# Design review: a minibinder for Entamoeba dynein light chain

The target is dynein light chain from Entamoeba.

Target sequence: MQHVVIKAIDMNETMKMKALSMFFDAYQLNSTDQSIAEFMKTSFDSFYGPTWHCIVGNQFSAFVTHIEGNFIYFISNYKAVMLFRSGIKI

Starting binder: QRLFRRRAVFGEEEADPDVPGSYKLVSEDGRFRIYVMPYDGDPDTALVQVQIDEDGEEPVFIEPLERPSREEVIALAREILAENGVELVLA

Here is the predicted structure of the unmutated complex.
Amino acid sequence: MQHVVIKAIDMNETMKMKALSMFFDAYQLNSTDQSIAEFMKTSFDSFYGPTWHCIVGNQFSAFVTHIEGNFIYFISNYKAVMLFRSGIKI
Amino acid sequence: QRLFRRRAVFGEEEADPDVPGSYKLVSEDGRFRIYVMPYDGDPDTALVQVQIDEDGEEPVFIEPLERPSREEVIALAREILAENGVELVLA
């Protein structure tokens, strides 16, 4: 059983559910924070379109601008995970 | 008989049209949610997510089950909610 605590969210319920499902996969299939972050970003780009970013670590500070409705920050197994979609290319 | 601090009252499940093969149950007060979704890594497995709305935090418990019946999903959710002081009630 995996336990996740959502600390901040600006996502609809379906997208939230998908993010946590993809994180379950990311955590099972990858051994490093970097590979988890790459898996999450790549999976979300594929499913929802570009351009997503993902930060994974045991402790970090971040202040980002995200497209409305496309942000989640959660903690699982001493890993903080921030996943968000940034703006378009200018 | 165990004393619970909170009750989660669920009615009928609802399909999620945006995620084929998934369904959810949402408690009457909106504070407890059960999601069941296909697992992309194994077609015989569903992920069960049990979500608790705690003011300030939102714990989510995720468990894979192999081709679960609704009865099996409810049994798992009941165990998880009970460990968190919540009685599961079917309306």

Every structure and outcome here is predicted, and none is measured.

## Variant 1

The binder takes glutamate 58 to phenylalanine and valine 60 to serine. Both original residues touch target Ile6; the glutamate also pairs with target Lys16, and the valine meets target Leu20. All told, the variant is predicted to bind more weakly than the starting design, which stays.

Backbone hydrogen bonds survive, but the salt bridge and the valine's packing disappear. Either loss could be responsible.

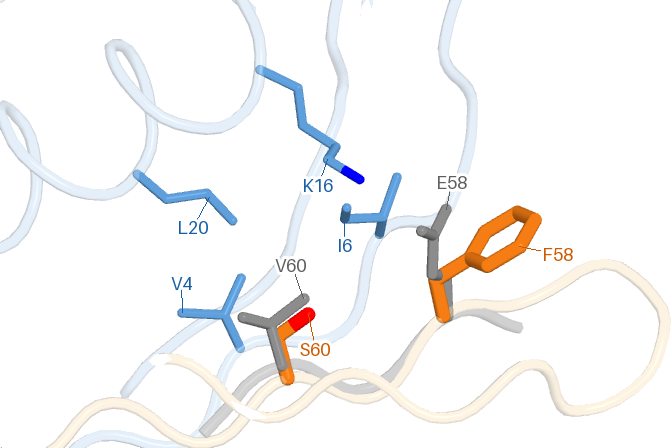
Glutamate 58 to phenylalanine and valine 60 to serine, with old side chains gray, new ones orange, and target Val4, Ile6, Lys16 and Leu20 blue. Each close-up shows one of several predicted models, with close polar atoms joined by dashes; the text goes by what most predictions agree on, which may be fewer bonds.

## Variant 2

The binder is changed by arginine 33 to asparagine and glutamine 49 to tyrosine, on neighboring strands. The arginine touches target Glu13, and the glutamine hydrogen-bonds to target Met17's backbone. What follows for predicted binding is no net effect, and neither is kept.

The tyrosine lies against target Met17 and Leu20, while the asparagine makes no lasting contact. A gain and a loss may cancel.

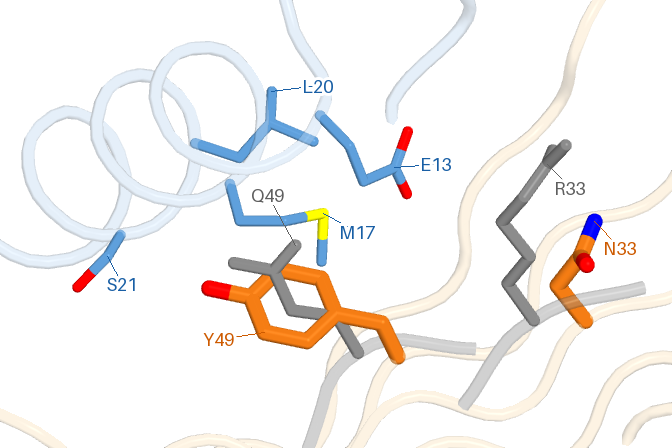
Arginine 33 to asparagine and glutamine 49 to tyrosine, with target Glu13, Met17 and Leu20.

## Variant 3

Glutamine 49 to phenylalanine alone replaces the binder's polar contact with target Met17. The modeled complex suggests that this greatly tightens binding, making it the best design so far.

The ring rests on Met17, Leu20 and Ser21 of the target helix. Covering this largely nonpolar patch probably outweighs the lost hydrogen bond.

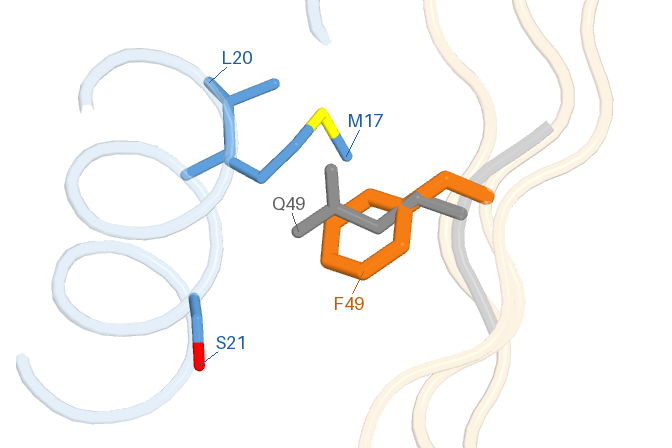
Glutamine 49 to phenylalanine, with target Met17, Leu20 and Ser21.

## Variant 4

Glutamate 58 to aspartate and proline 64 to valine alter binder strand residues touching target Ile6 and Phe24, respectively. Afterward, the binder is expected to hold on more loosely than the best design so far, and both are dropped.

The valine still reaches Phe24. The shorter aspartate keeps its backbone bond but stops packing against Ile6, a possible cause.

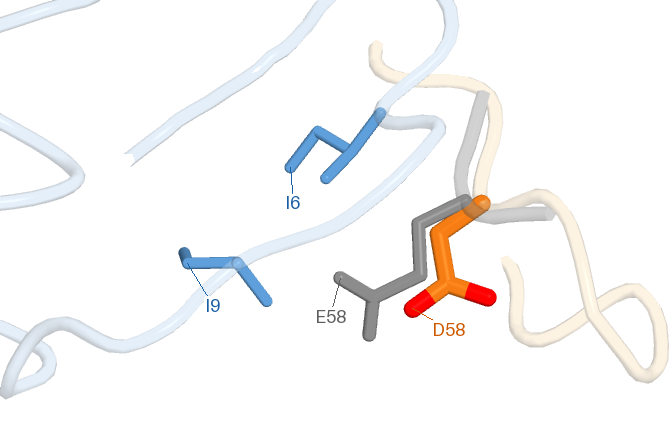
Glutamate 58 to aspartate, with target Ile6 and Ile9.

## Variant 5

Aspartate 40 to glycine replaces a binder loop residue paired with target Lys18, and glutamine 51 to lysine replaces a strand residue hydrogen-bonded to target Lys16. For this variant, the computed association is strongly disfavored relative to the best design so far.

No reliable binding arrangement emerges. Removing an acid and adding a base near target lysines plausibly spoils the charge match.

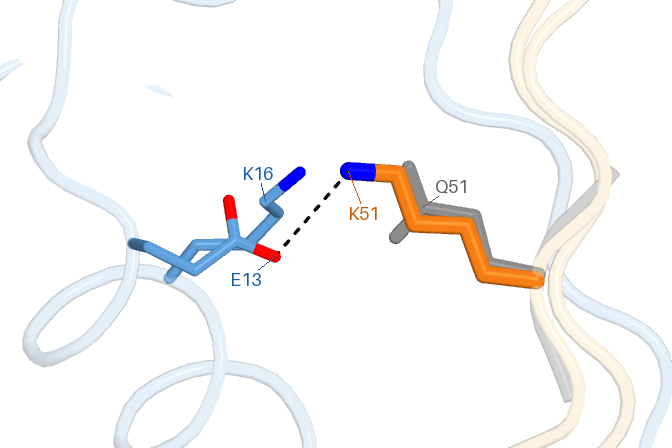
Glutamine 51 to lysine, with target Glu13 and Lys16.

## Variant 6

The binder's loops take tyrosine 39 to arginine and glycine 56 to aspartate. The tyrosine touches target Phe24 and hydrogen-bonds to Asp25; the glycine grazes target Lys7. Once these substitutions are made, the predicted interaction is strengthened, and both carry forward.

The arginine retains the Phe24 contact and forms a salt bridge with Asp25, while the new aspartate has no steady partner. The bridge may explain the gain, though neither substitution is tested alone.

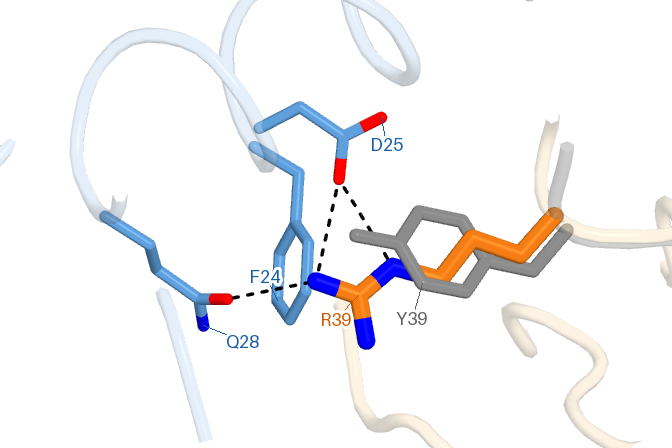
Tyrosine 39 to arginine, with target Phe24, Asp25 and Gln28.

## Variant 7

The binder takes leucine 47 to phenylalanine and phenylalanine 61 to leucine. The first position touches target Ser21 and Phe24, the second target Met1 and His3. All told, the variant is predicted to bind more weakly and is set aside.

Both positions keep their partners, but binder Arg39, Phe49 and Glu58 lose contacts. The bulkier ring at 47 may disturb the surrounding fit.

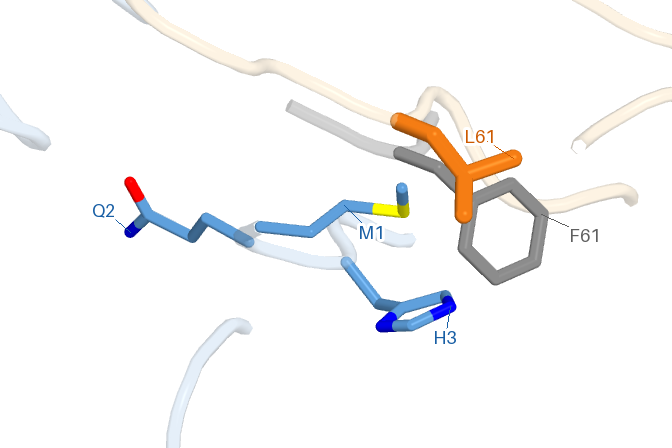
Phenylalanine 61 to leucine, with target Met1, Gln2 and His3.

## Variant 8

The binder is changed by aspartate 40 to methionine and phenylalanine 49 to lysine. The aspartate pairs with target Lys18, and the ring covers target Met17, Leu20 and Ser21. What follows for predicted binding is severe impairment.

The binder's placement becomes uncertain. Likely causes are the missing acid and a charge facing a nonpolar patch.

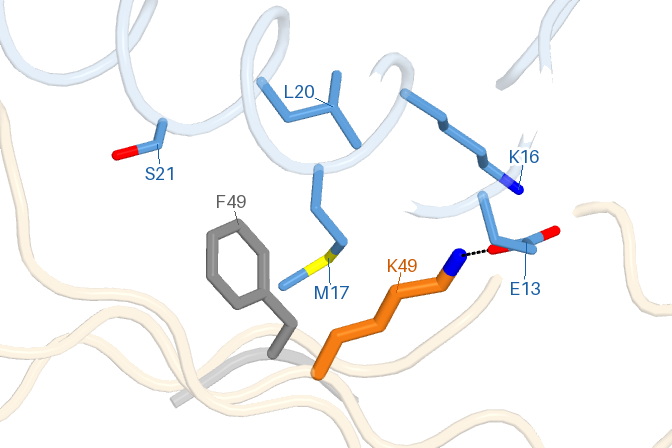
Phenylalanine 49 to lysine, with target Lys16, Met17, Leu20 and Ser21.

## Variant 9

Methionine 37 to arginine and phenylalanine 61 to glutamate replace binder strand residues resting on target Met17 and on target Met1 and His3, respectively. Modeling suggests that the pair greatly loosens binding versus the best design so far.

There is no dependable complex to inspect, but both substitutions put charge where nonpolar packing is probably needed.

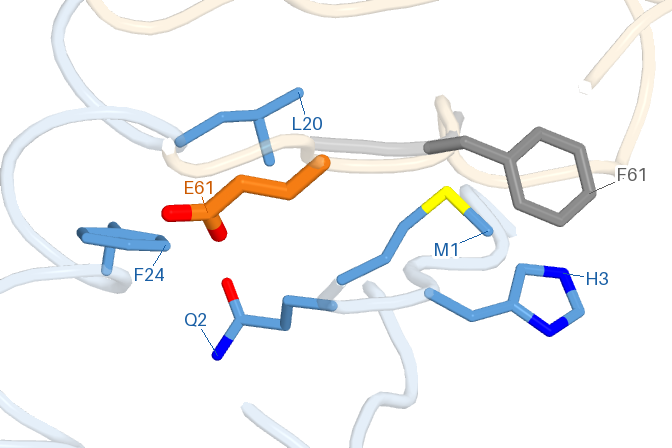
Phenylalanine 61 to glutamate, overlaid on the earlier design's pose, with target Met1, Gln2 and His3.

## Variant 10

Phenylalanine 49 to glutamate replaces the binder's ring over target Met17, Leu20 and Ser21; aspartate 53 to glutamate alters a strand position without steady contact. Afterward, the binder is expected to hold on far more loosely.

Its position cannot be assigned confidently. The cost of burying a carboxylate at 49 is the likelier cause.

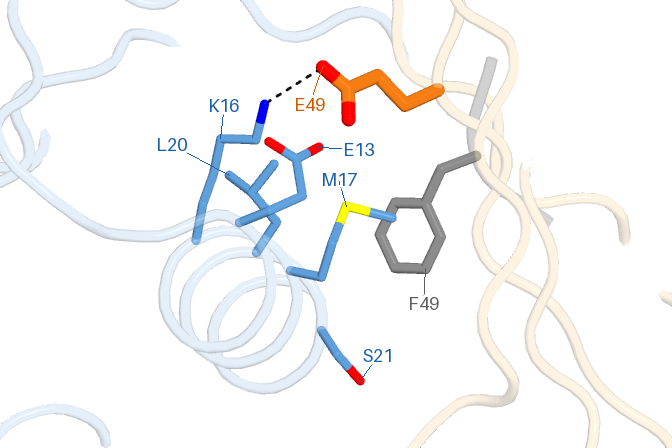
Phenylalanine 49 to glutamate, with target Lys16, Met17, Leu20 and Ser21.

## Variant 11

Arginine 39 to valine changes the binder loop residue contacting target Phe24 and Asp25. For this variant, the computed association is disfavored, so arginine stays.

Valine holds neither partner, suggesting that this position benefits from reach and positive charge.

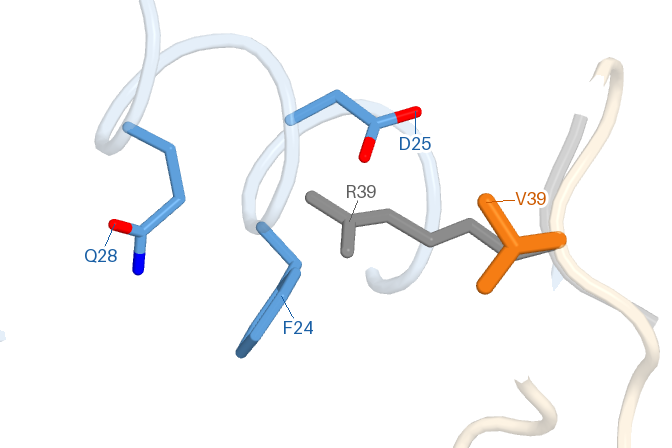
Arginine 39 to valine, with target Phe24, Asp25 and Gln28.

## Variant 12

The binder takes phenylalanine 49 to leucine and glutamine 51 to aspartate. The ring spans target Met17, Leu20 and Ser21, and the glutamine hydrogen-bonds to target Lys16. Once both are replaced, the predicted interaction is undermined.

Leucine reaches only Met17. The aspartate gains a salt bridge with Lys16, apparently too little to offset the reduced packing.

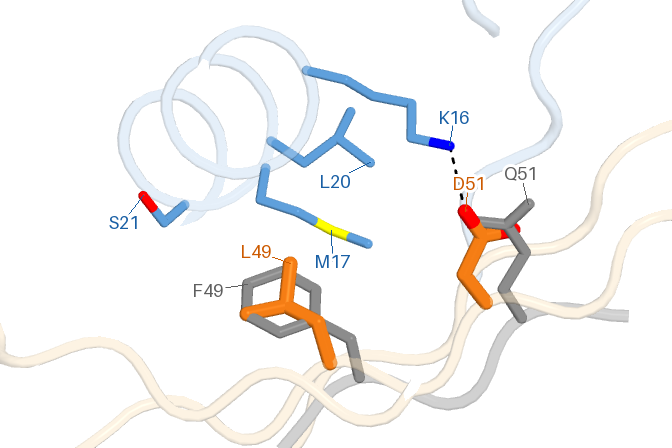
Phenylalanine 49 to leucine and glutamine 51 to aspartate, with target Lys16, Met17 and Leu20.

## Variant 13

Phenylalanine 49 to methionine and phenylalanine 61 to methionine replace the binder's rings on the target helix and on target Met1 and His3. All told, the variant is predicted to bind far more weakly.

No trustworthy contacts can be read. Flexible side chains may be poor replacements for broad, rigid rings, even when hydrophobic.

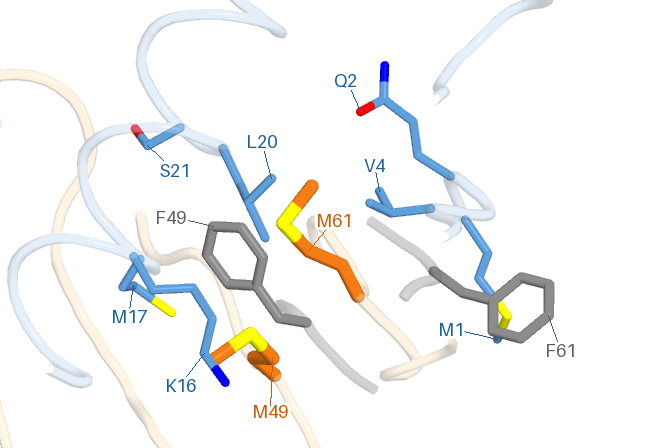
Phenylalanines 49 and 61 to methionine, with target Met1, Met17 and Leu20.

## Variant 14

The binder is changed by phenylalanine 49 to proline and phenylalanine 61 to valine, again at the rings facing target Met17 and Met1. What follows for predicted binding is a steep decline.

The docking is unresolved. Both replacements are smaller, and proline may also distort its strand.

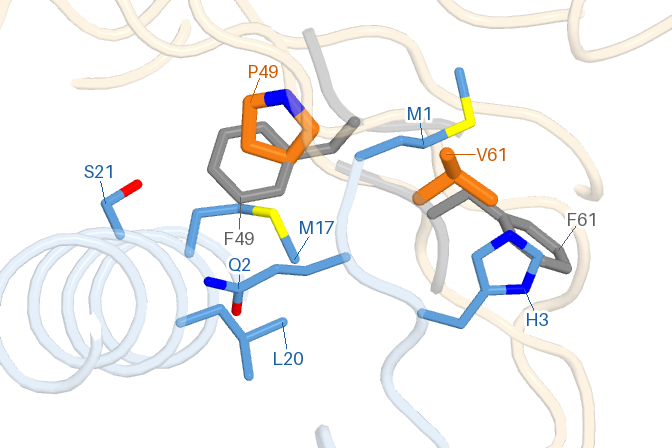
Phenylalanine 49 to proline and phenylalanine 61 to valine, with target Met1, His3, Met17 and Leu20.

## Variant 15

Glutamate 57 to arginine reverses the charge of a binder strand residue that touches target Val5 and pairs with target Lys7. The modeled complex suggests that this loosens binding, so glutamate stays.

The arginine sits near Lys7, probably turning attraction into repulsion, and the Val5 packing is gone.

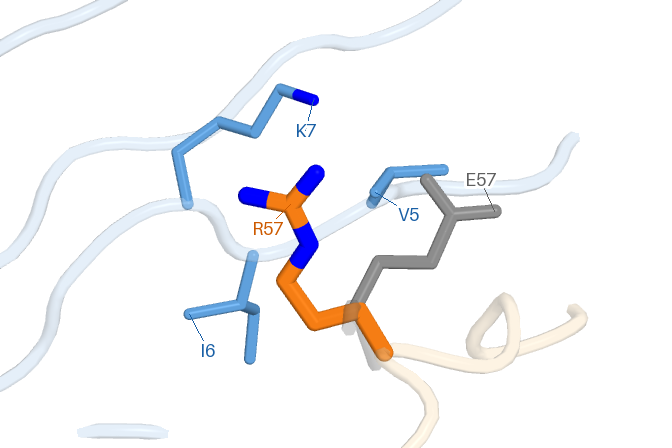
Glutamate 57 to arginine, with target Val5, Ile6 and Lys7.

## Variant 16

The binder takes valine 19 to leucine in a loop and proline 59 to threonine in a strand. The valine only brushes target Thr14, and the proline skims target His3, Val4 and Val5. Afterward, the binder is expected to hold on more tightly than the best design so far, and both are kept.

Leucine now packs against Thr14 and threonine against His3. Threonine also suits strands better than proline, but either substitution could supply the gain.

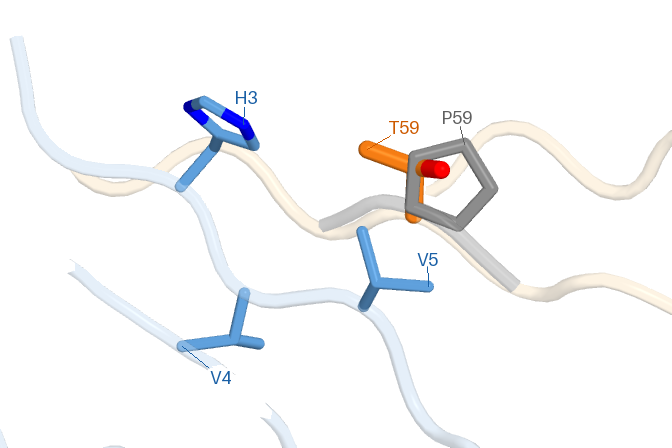
Proline 59 to threonine, with target His3, Val4 and Val5.

## Variant 17

Leucine 47 to asparagine changes a binder strand residue lying against target Ser21 and Phe24. For this variant, the computed association is disfavored, so leucine stays.

Asparagine hydrogen-bonds to Ser21, but both it and binder Arg39 lose touch with Phe24. The polar bond seems not to repay the lost packing.

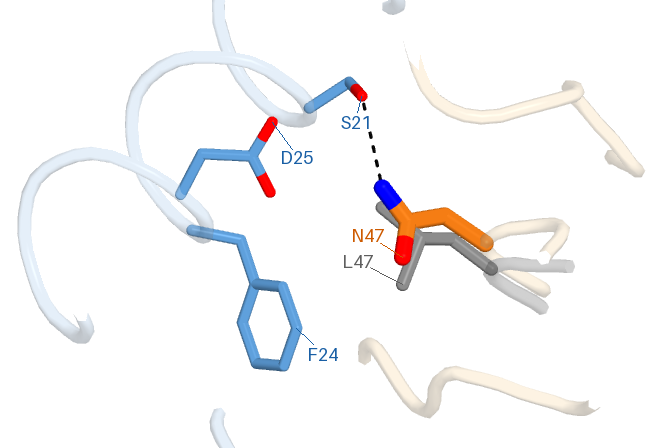
Leucine 47 to asparagine, with target Ser21, Phe24 and Asp25.

## Variant 18

The binder takes phenylalanine 49 to valine and glutamate 63 to aspartate. The ring covers target Met17, Leu20 and Ser21, and the glutamate touches target Met1. Once these substitutions are made, the predicted interaction is undermined, and neither is kept.

Aspartate still meets Met1, whereas valine retains only Met17, pointing to lost coverage of the helix.

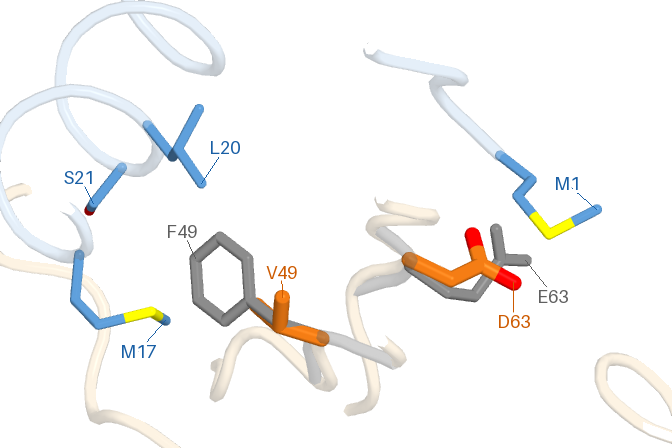
Phenylalanine 49 to valine and glutamate 63 to aspartate, with target Met1, Met17 and Leu20.

## The final design

Variant 16 is the overall best and is predicted to bind far better than the start, with a confidently modeled interface. It carries valine 19 to leucine, tyrosine 39 to arginine, glutamine 49 to phenylalanine, glycine 56 to aspartate and proline 59 to threonine.

Final binder: QRLFRRRAVFGEEEADPDLPGSYKLVSEDGRFRIYVMPRDGDPDTALVFVQIDEDDEETVFIEPLERPSREEVIALAREILAENGVELVLA

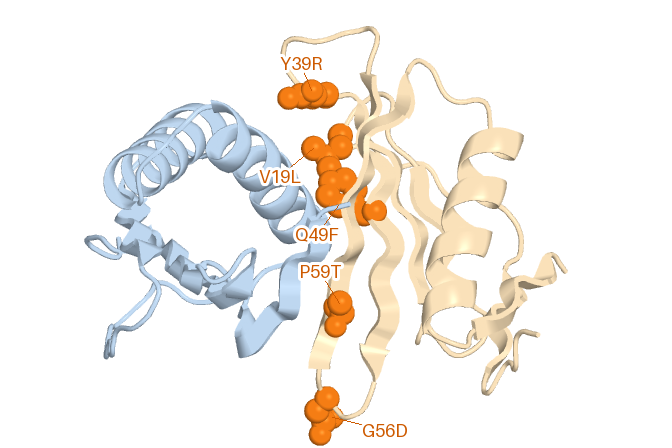
The final complex, with the target pale blue, the binder pale orange and the substituted side chains as orange spheres.

## What this target wants

Above all, the predictions favor phenylalanine at binder position 49, covering target Met17, Leu20 and Ser21. Variants with aliphatic, charged or proline replacements all fare worse, although each carries another substitution. Nearby, they favor nonpolar binder residues, Met37 and Leu47, against the same helix.

The favored models also pair the backbone of binder residues 58, 60 and 62 with target Ile6, Val4 and Gln2. Along that strand they retain binder Val60 and Phe61 for packing, though neither is varied alone. Binder Thr59 and Leu19 help when introduced together.

Around this core, the predictions favor complementary charges: binder Arg39 opposite target Asp25, and binder Asp40, Glu57 and Glu58 opposite target Lys18, Lys7 and Lys16. Single substitutions support this at 39 and 57. They disfavor adding positive charge beside those lysines, shrinking the aromatic contacts, and trading nonpolar packing for polar side chains.